# Fitting a helical minibinder to a Trametes RNase III domain protein

The surface that the binder covers is mostly helical. Nonpolar side chains lie together at one end, next to a lysine, and a stretch of small, largely polar residues runs from there to a histidine. This surface belongs to an RNase III domain-containing protein from the fungus Trametes, and the binder is a 91-residue helical miniprotein. All the structures and binding outcomes that follow are computed by a model, and none has been measured.

Target sequence: MPIPTAPALPGDALLEIFVHPASIPANQQTDPNNKFSDGRRLAFLGQKMTELAYMDAMSEKWPNVQAIQLQTLVNSTIHGFMEKCVNAYRWKERVRGFPQNVDILHDHEEAYRLFRAYAGAVYVEHGYDILKSWIKDLTLL

Starting binder sequence: SNLSPAARELIEEAQDMVRELFEIVLDAEDFDFAADRLKSIRVYLLEVYREYRAENGLDDAEGIEAAEEEVSEMAEDLIEELRDLLNERAQ

The predicted pose of the binder on its target:
Amino acid sequence: MPIPTAPALPGDALLEIFVHPASIPANQQTDPNNKFSDGRRLAFLGQKMTELAYMDAMSEKWPNVQAIQLQTLVNSTIHGFMEKCVNAYRWKERVRGFPQNVDILHDHEEAYRLFRAYAGAVYVEHGYDILKSWIKDLTLL
Amino acid sequence: SNLSPAARELIEEAQDMVRELFEIVLDAEDFDFAADRLKSIRVYLLEVYREYRAENGLDDAEGIEAAEEEVSEMAEDLIEELRDLLNERAQ
């Protein structure tokens, strides 16, 4: 099954997502004229929204898993899920502004950041229902 | 051991929950999901340990690297155990 097409995002969002954290000053201010500013905020927001959507998908896939086990199921599987998707989209190849000594293609933390930032931008641009539907489709890979 | 008794007990309890969930997945015969999930176990157990340290005010304590190496070894032992179980149950 081919990977679902990721929800479309405007150029302002793509610029925030695909800039490596090393190129961003630690004290950089959020730009109130850009709803996707900045990539760190997007990744934090996306972390929370991805966890919710993924938990929703896992509860549907495993309806007999009890509540305490559902939290463990999500927490013990979500990082592999994110990295699998990022690799399938080849998003690490789009990252700009990283130091030359960084092996970006084998950087697991960058995969998690990319997925979270993209998911945050999808939430900001399209809302939770579209984010949820996309993530559910991704869990079928 | 580089883990306090409390930390070790916590990691062992997390391992038991992972085993229980793995049995549920194997009973449902979703062997691809089971195989994919082996890849996340080490990251998960390290996160459990890091949260334990944060909750107990141990974030910058000396010996974190050695403790995390021990957690990783415990995770790899579990992964090997579950891979053997998966292979047995799949054929």

Binder helix 1 lies across the target's W62, I68, Q69, T72 and L73, while helix 2 runs from the target's M58 past T77 to H79. Between them, the binder's loop residue D30 forms a salt bridge with the target's K61. Each trial makes one or more replacements in the best design so far and is judged against it.

## The contact faces of helices 1 and 2

Trial 1 makes the replacement F33L in helix 2, which is predicted to destabilize the complex. The phenylalanine rests against the target's M58, W62, L73 and T77. Leucine may fill too little of that space in this design, although the model cannot place the variant reliably enough to show it.

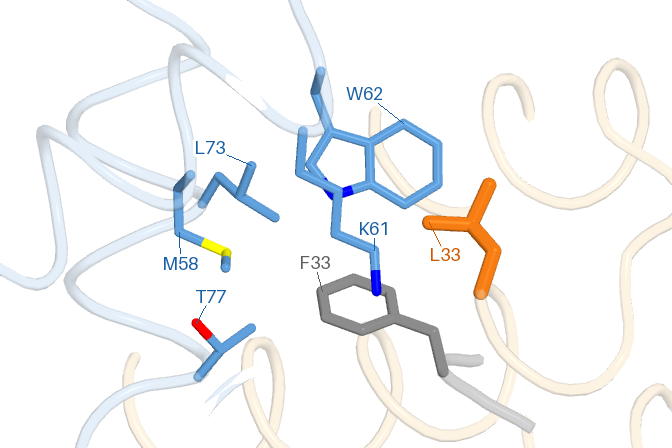
F33L, overlaid on the earlier design's pose, with the old side chain gray, the new one orange and the target's M58, W62, L73 and T77 blue. In every panel, a dashed line is a polar contact in that particular model; the text counts only contacts that most of the models share.

In trial 2, E20W in helix 1 scores below the starting design. The glutamate hydrogen-bonds to the target's Q69. No dependable pose emerges with tryptophan, whose large ring may be hard to accommodate at this polar spot.

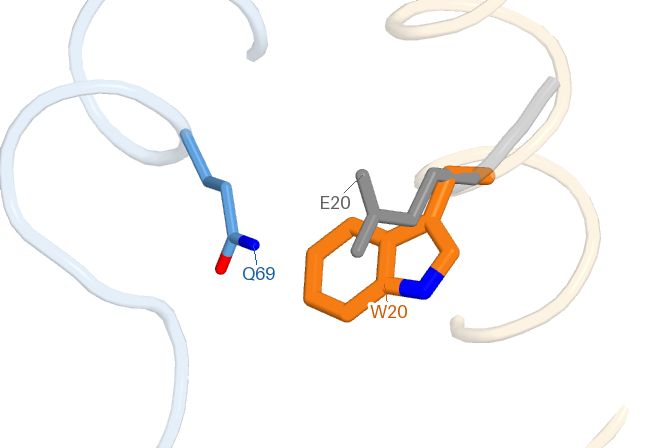
E20W beside the target's Q69.

Trial 3 introduces V43S in helix 2, and the variant is less likely to bind, by the model. Valine leans on the target's H79. The new pose is uncertain, but serine plausibly offers the histidine ring too little nonpolar surface.

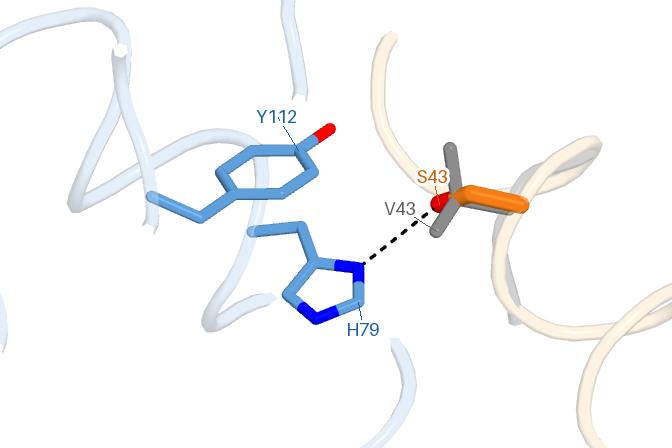
V43S with the target's H79 and Y112.

With L21K in helix 1, trial 4 is predicted to bind much more weakly. Leucine nestles among the target's Q69, T72 and L73, whereas the lysine variant finds no convincing placement. Burying a charge without a partner is costly, which could account for the loss.

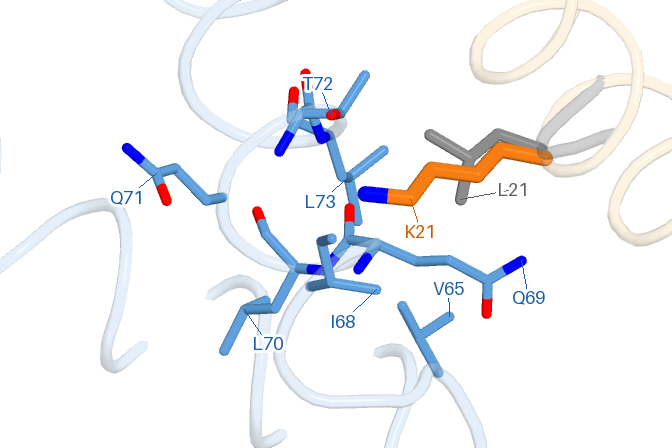
L21K, overlaid on the earlier design's pose, near the target's Q69, T72 and L73.

Trial 5 combines R37M and Y44Q in helix 2 and scores below the starting design. Originally the arginine touches the target's T77, and the tyrosine covers the target's T72, N75 and S76. The variant's pose is unreliable, and neither replacement can be blamed separately.

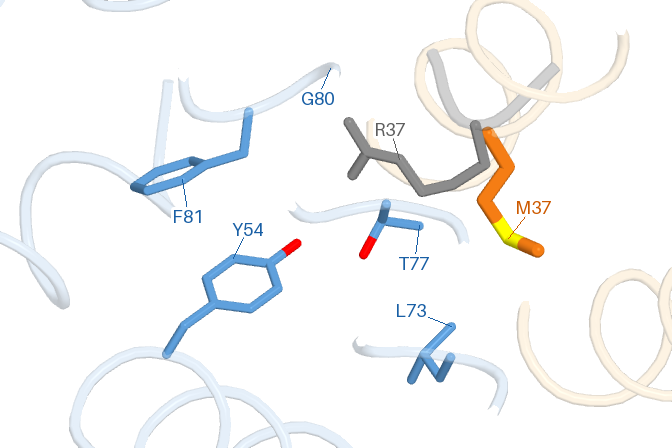
R37M with the target's Y54, T77, G80 and F81.

In trial 6, E20S leaves predicted binding about the same. Serine only grazes the target's Q69, so the hydrogen bond disappears, while the binder's S40 gains contact with the target's S76. That bond seems dispensable, suggesting that the trouble with tryptophan here is its bulk. The binder keeps E20.

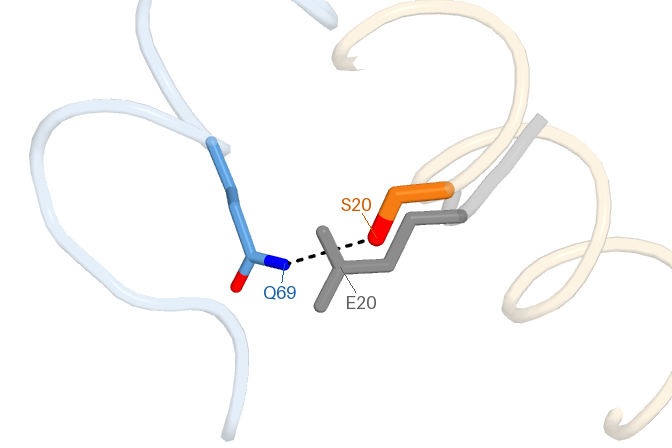
E20S beside the target's Q69.

## Helix 1 near the target's W62

Trial 7, A28W, is predicted to destabilize the complex. Alanine sits directly against the target's W62, and its methyl group may be all there is room for. With no trustworthy pose for the variant, crowding remains an inference.

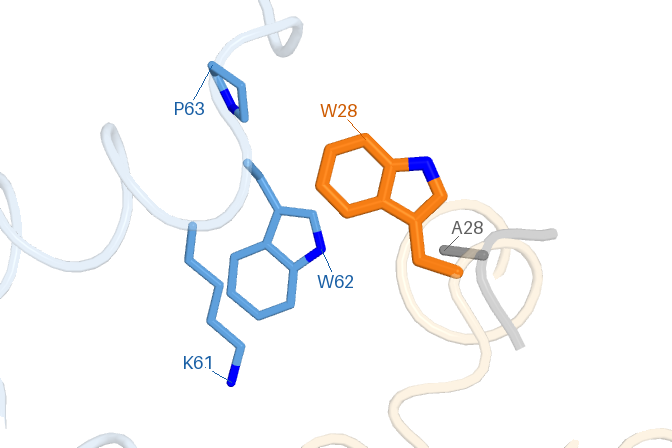
A28W with the target's K61, W62 and P63.

Trial 8, I24M, is predicted to stabilize the complex greatly. Isoleucine only brushes the target's V65 and Q69, but methionine settles against the target's W62 and V65. Its longer, unbranched chain probably reaches nonpolar surface that isoleucine covers poorly. Although the binder's F33 loses touch with that tryptophan, this becomes the best design so far.

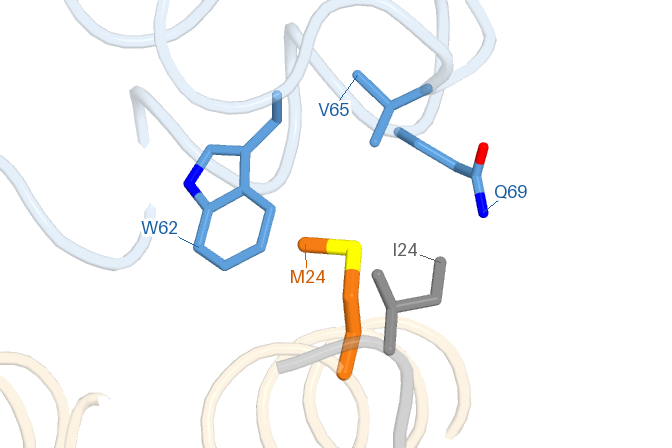
I24M with the target's W62, V65 and Q69.

## Helix 2 and the surface around the target's T77

In trial 9, K39R is predicted to bind more tightly and is carried forward. Lysine has no lasting contact with the target. Arginine forms a salt bridge with the target's E83 and lies against the target's H108, hydrogen-bonding to it as well. Its flat guanidinium group seems suited to engaging both partners at once.

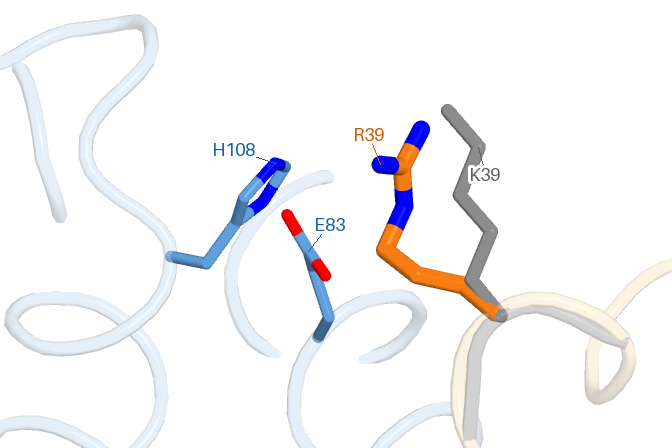
K39R with the target's E83 and H108.

Trial 10 makes the replacement S40D and scores far below the best design so far. Serine hydrogen-bonds to the target's backbone at T77, H79 and G80. Aspartate still touches T77 but keeps only the bond to G80, and the binder's R39 loses its salt bridge and its close fit against the target's H108. A larger, charged group that cannot donate a hydrogen bond is probably a poor match for this stretch of backbone.

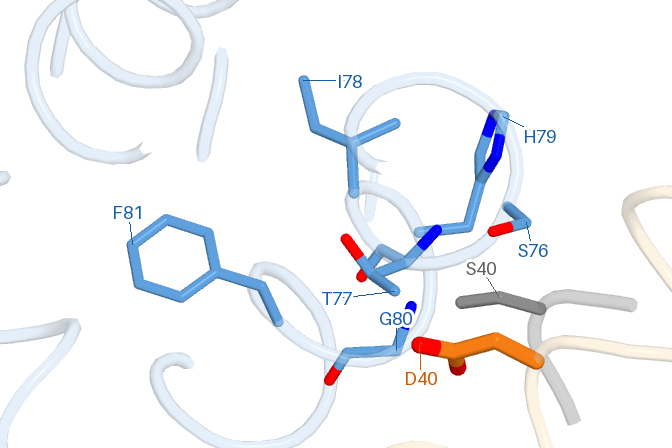
S40D along the target's S76, T77, H79 and G80.

Trial 11, R37S, is more likely to bind, by the model, and is kept. Arginine here hydrogen-bonds to the target's Y54 and touches T77, G80 and F81, while serine meets only T77. Elsewhere, the binder's S40, V43 and E47 gain contacts with the target's S76, Y112 and H79 respectively, though the binder's R39 no longer lies against the target's H108. Removing a long side chain may let helix 2 seat itself better.

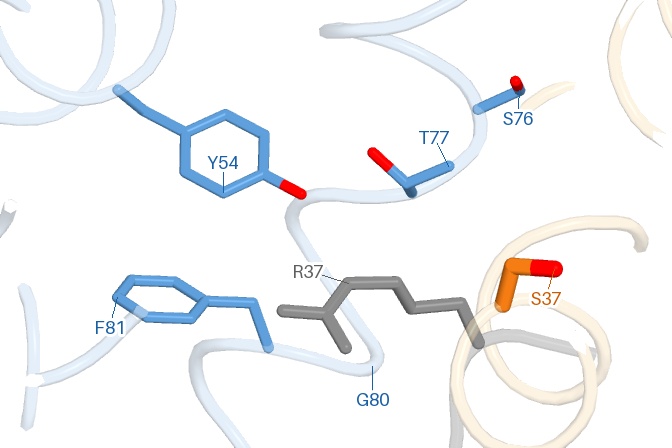
R37S with the target's Y54, T77, G80 and F81.

In trial 12, S37Q scores about level with the best design so far. Glutamine retains contact with the target's T77 and adds a hydrogen bond to S76. Gains and losses elsewhere may cancel: the binder's M24 reaches the target's L73, for instance, while the binder's M17 and E20 let go of the target's Q69. Serine stays.

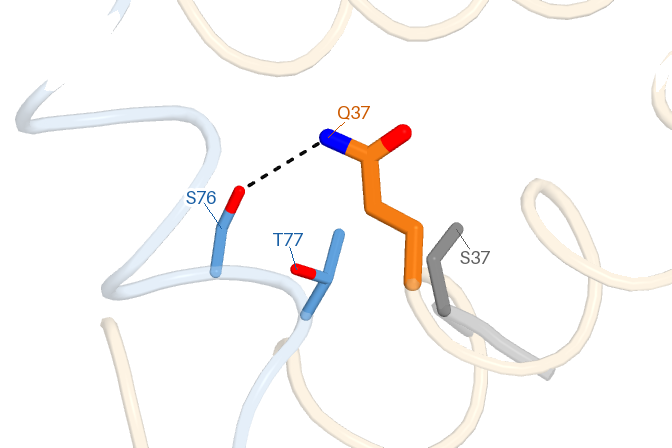
S37Q with the target's S76 and T77.

Trial 13 pairs F33L with V43P, and together they are predicted to stabilize the complex, so both are carried forward. Leucine meets the target's M58, W62 and T77, as phenylalanine does, and proline keeps the target's H79 but loses Y112. The binder's D36 gains contact with the target's G80 and F81, while the binder's R39 comes near the like charge of the target's K84.

These contacts do not clearly explain the gain. Proline can bend a helix and might adjust the fit, but neither replacement is tested alone in this design. Since F33L scores below the start in trial 1, its effect may depend on its neighbours.

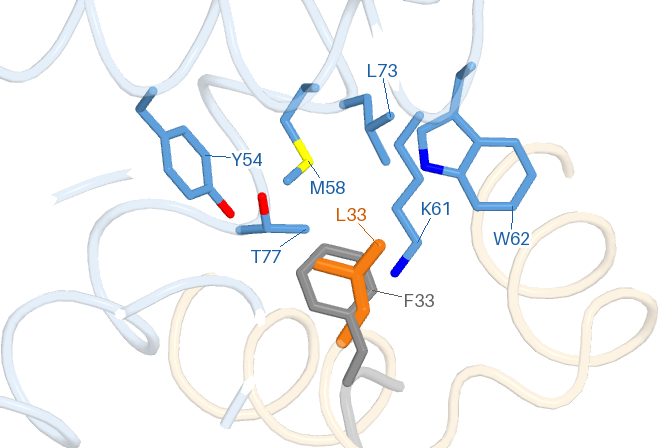
F33L with the target's M58, W62, L73 and T77.

With S37F, trial 14 is far less likely to bind, by the model. Serine now makes only glancing contact with the target's S76 and T77, and the phenylalanine variant has no reliable pose. Because flexible, polar glutamine is tolerated here earlier, the rigid, bulky ring is a plausible cause.

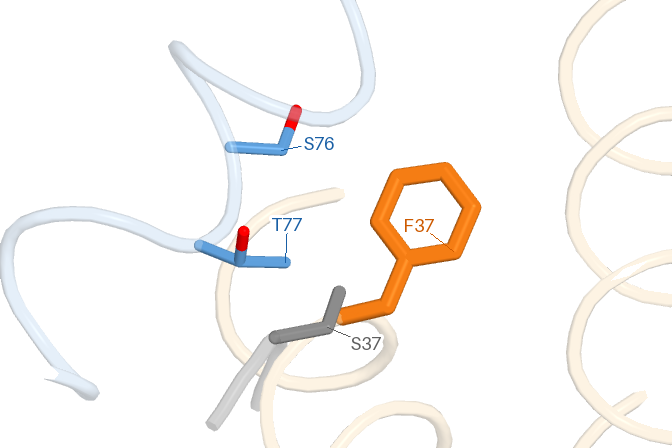
S37F with the target's S76 and T77.

Trial 15, Y44H, is predicted to bind more weakly. Tyrosine spans the target's T72, N75 and S76, whereas histidine no longer reaches T72. The binder's S37 gains a hydrogen bond to the backbone of the target's S76, but that apparently does not make up for the smaller ring.

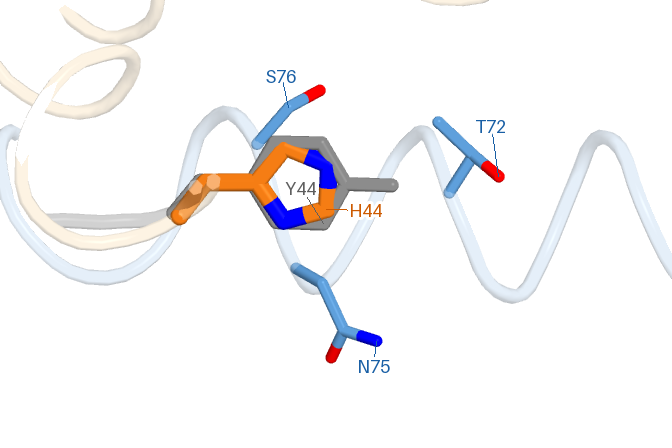
Y44H with the target's T72, N75 and S76.

In trial 16, L33W is predicted to destabilize the complex severely. Tryptophan keeps leucine's contacts with the target's M58, W62 and T77 and adds L73, yet the binder's D36 loses the target's G80 and F81. The large ring may push helix 2 out of its preferred position, so touching more of the target need not mean fitting it better.

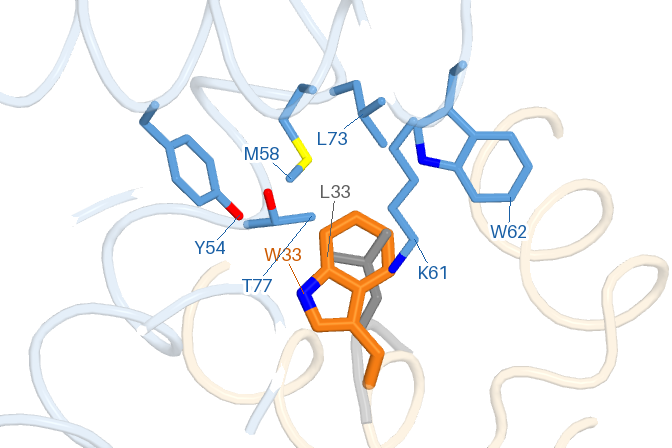
L33W with the target's M58, W62, L73 and T77.

## Helix 1, the loop and helix 3

Trial 17 combines L21F and D30S and scores far below the best design so far. It enlarges the side chain facing the target's Q69, T72 and L73 and removes the charge paired with the target's K61. The model cannot settle on a pose, and crowding, the missing salt bridge or both could be responsible.

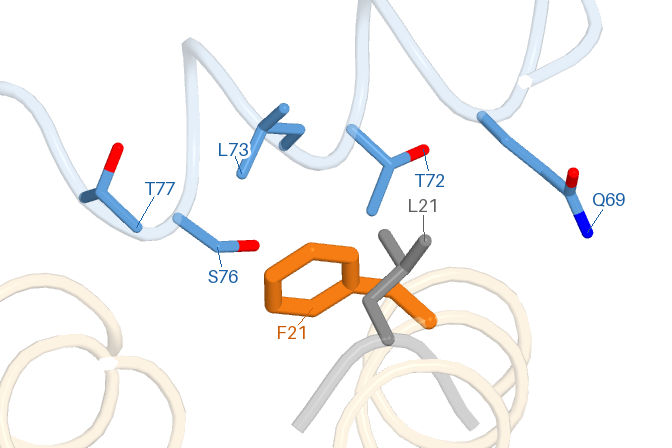
L21F with the target's Q69, T72 and L73.

Trial 18, S72A in binder helix 3, leaves the predicted stability of the complex essentially unchanged. Neither serine nor alanine makes a persistent contact with the target, which fits a neutral result. The replacement is not kept.

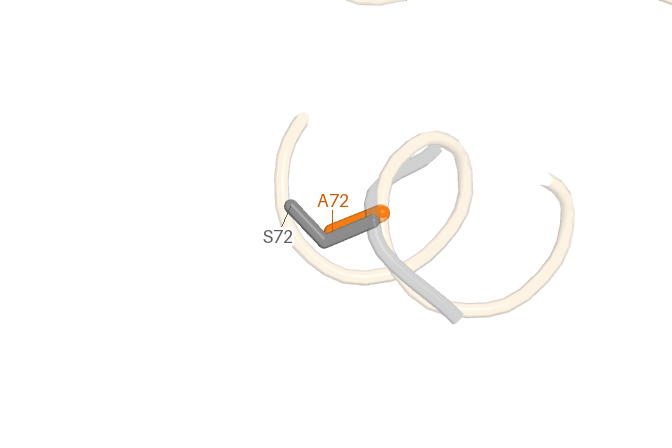
S72A, with no target residue close enough to be drawn.

In trial 19, M24I restores the original residue and is predicted to bind more weakly. Isoleucine touches the target's W62 but loses V65, supporting the idea that methionine's reach matters even after helix 2 has changed. Methionine stays.

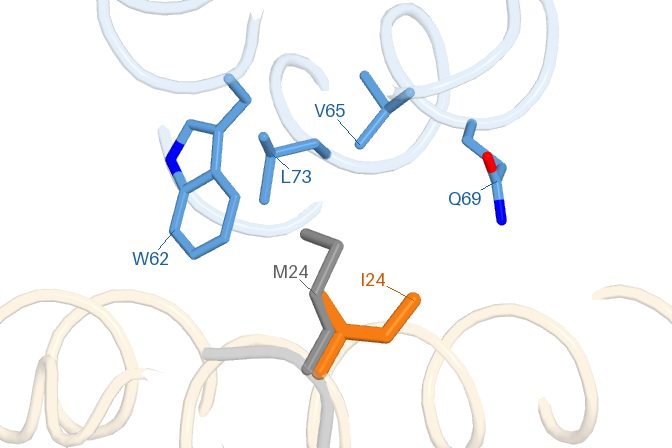
M24I with the target's W62, V65, Q69 and L73.

## The whole interface

The best design overall comes from trial 13 and carries I24M, F33L, R37S, K39R and V43P. It scores far above the start, and the model is confident of its interface.

Final binder sequence: SNLSPAARELIEEAQDMVRELFEMVLDAEDFDLAADSLRSIRPYLLEVYREYRAENGLDDAEGIEAAEEEVSEMAEDLIEELRDLLNERAQ

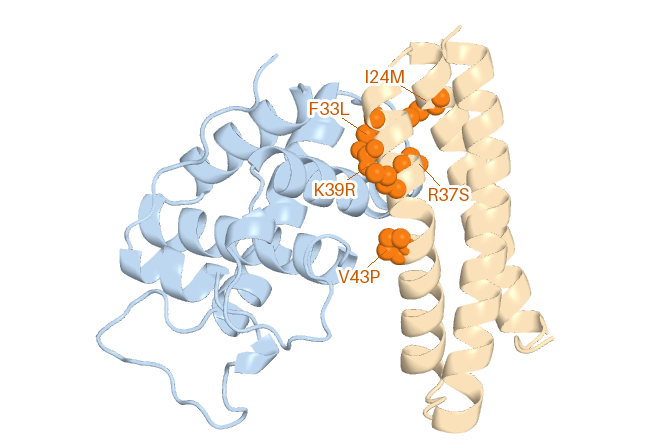
The final complex, with the target pale blue, the binder pale orange and the side chains that differ from the start as orange spheres.

The predictions favor closely fitted nonpolar side chains over the target's M58, W62, V65 and L73: leucine at binder position 21, methionine at 24 and a small residue at 28. Binder position 33 takes phenylalanine or, in the later design with proline at 43, leucine. The binder's M17, V25 and D30 also contact this end of the site, though none is tested alone.

Along the target's N75 to G80, the model favors serine at binder position 40 for backbone hydrogen bonds, serine or glutamine at 37, tyrosine at 44, and valine or proline at 43 against the target's H79. Arginine is preferred to lysine at binder position 39, although its bonds to the target's E83 and H108 are absent from the final pose.

The replacements to avoid, by these predictions, are a charge at binder position 21 or 40, tryptophan at 20, 28 or 33, phenylalanine at 37, serine at 43 and histidine at 44.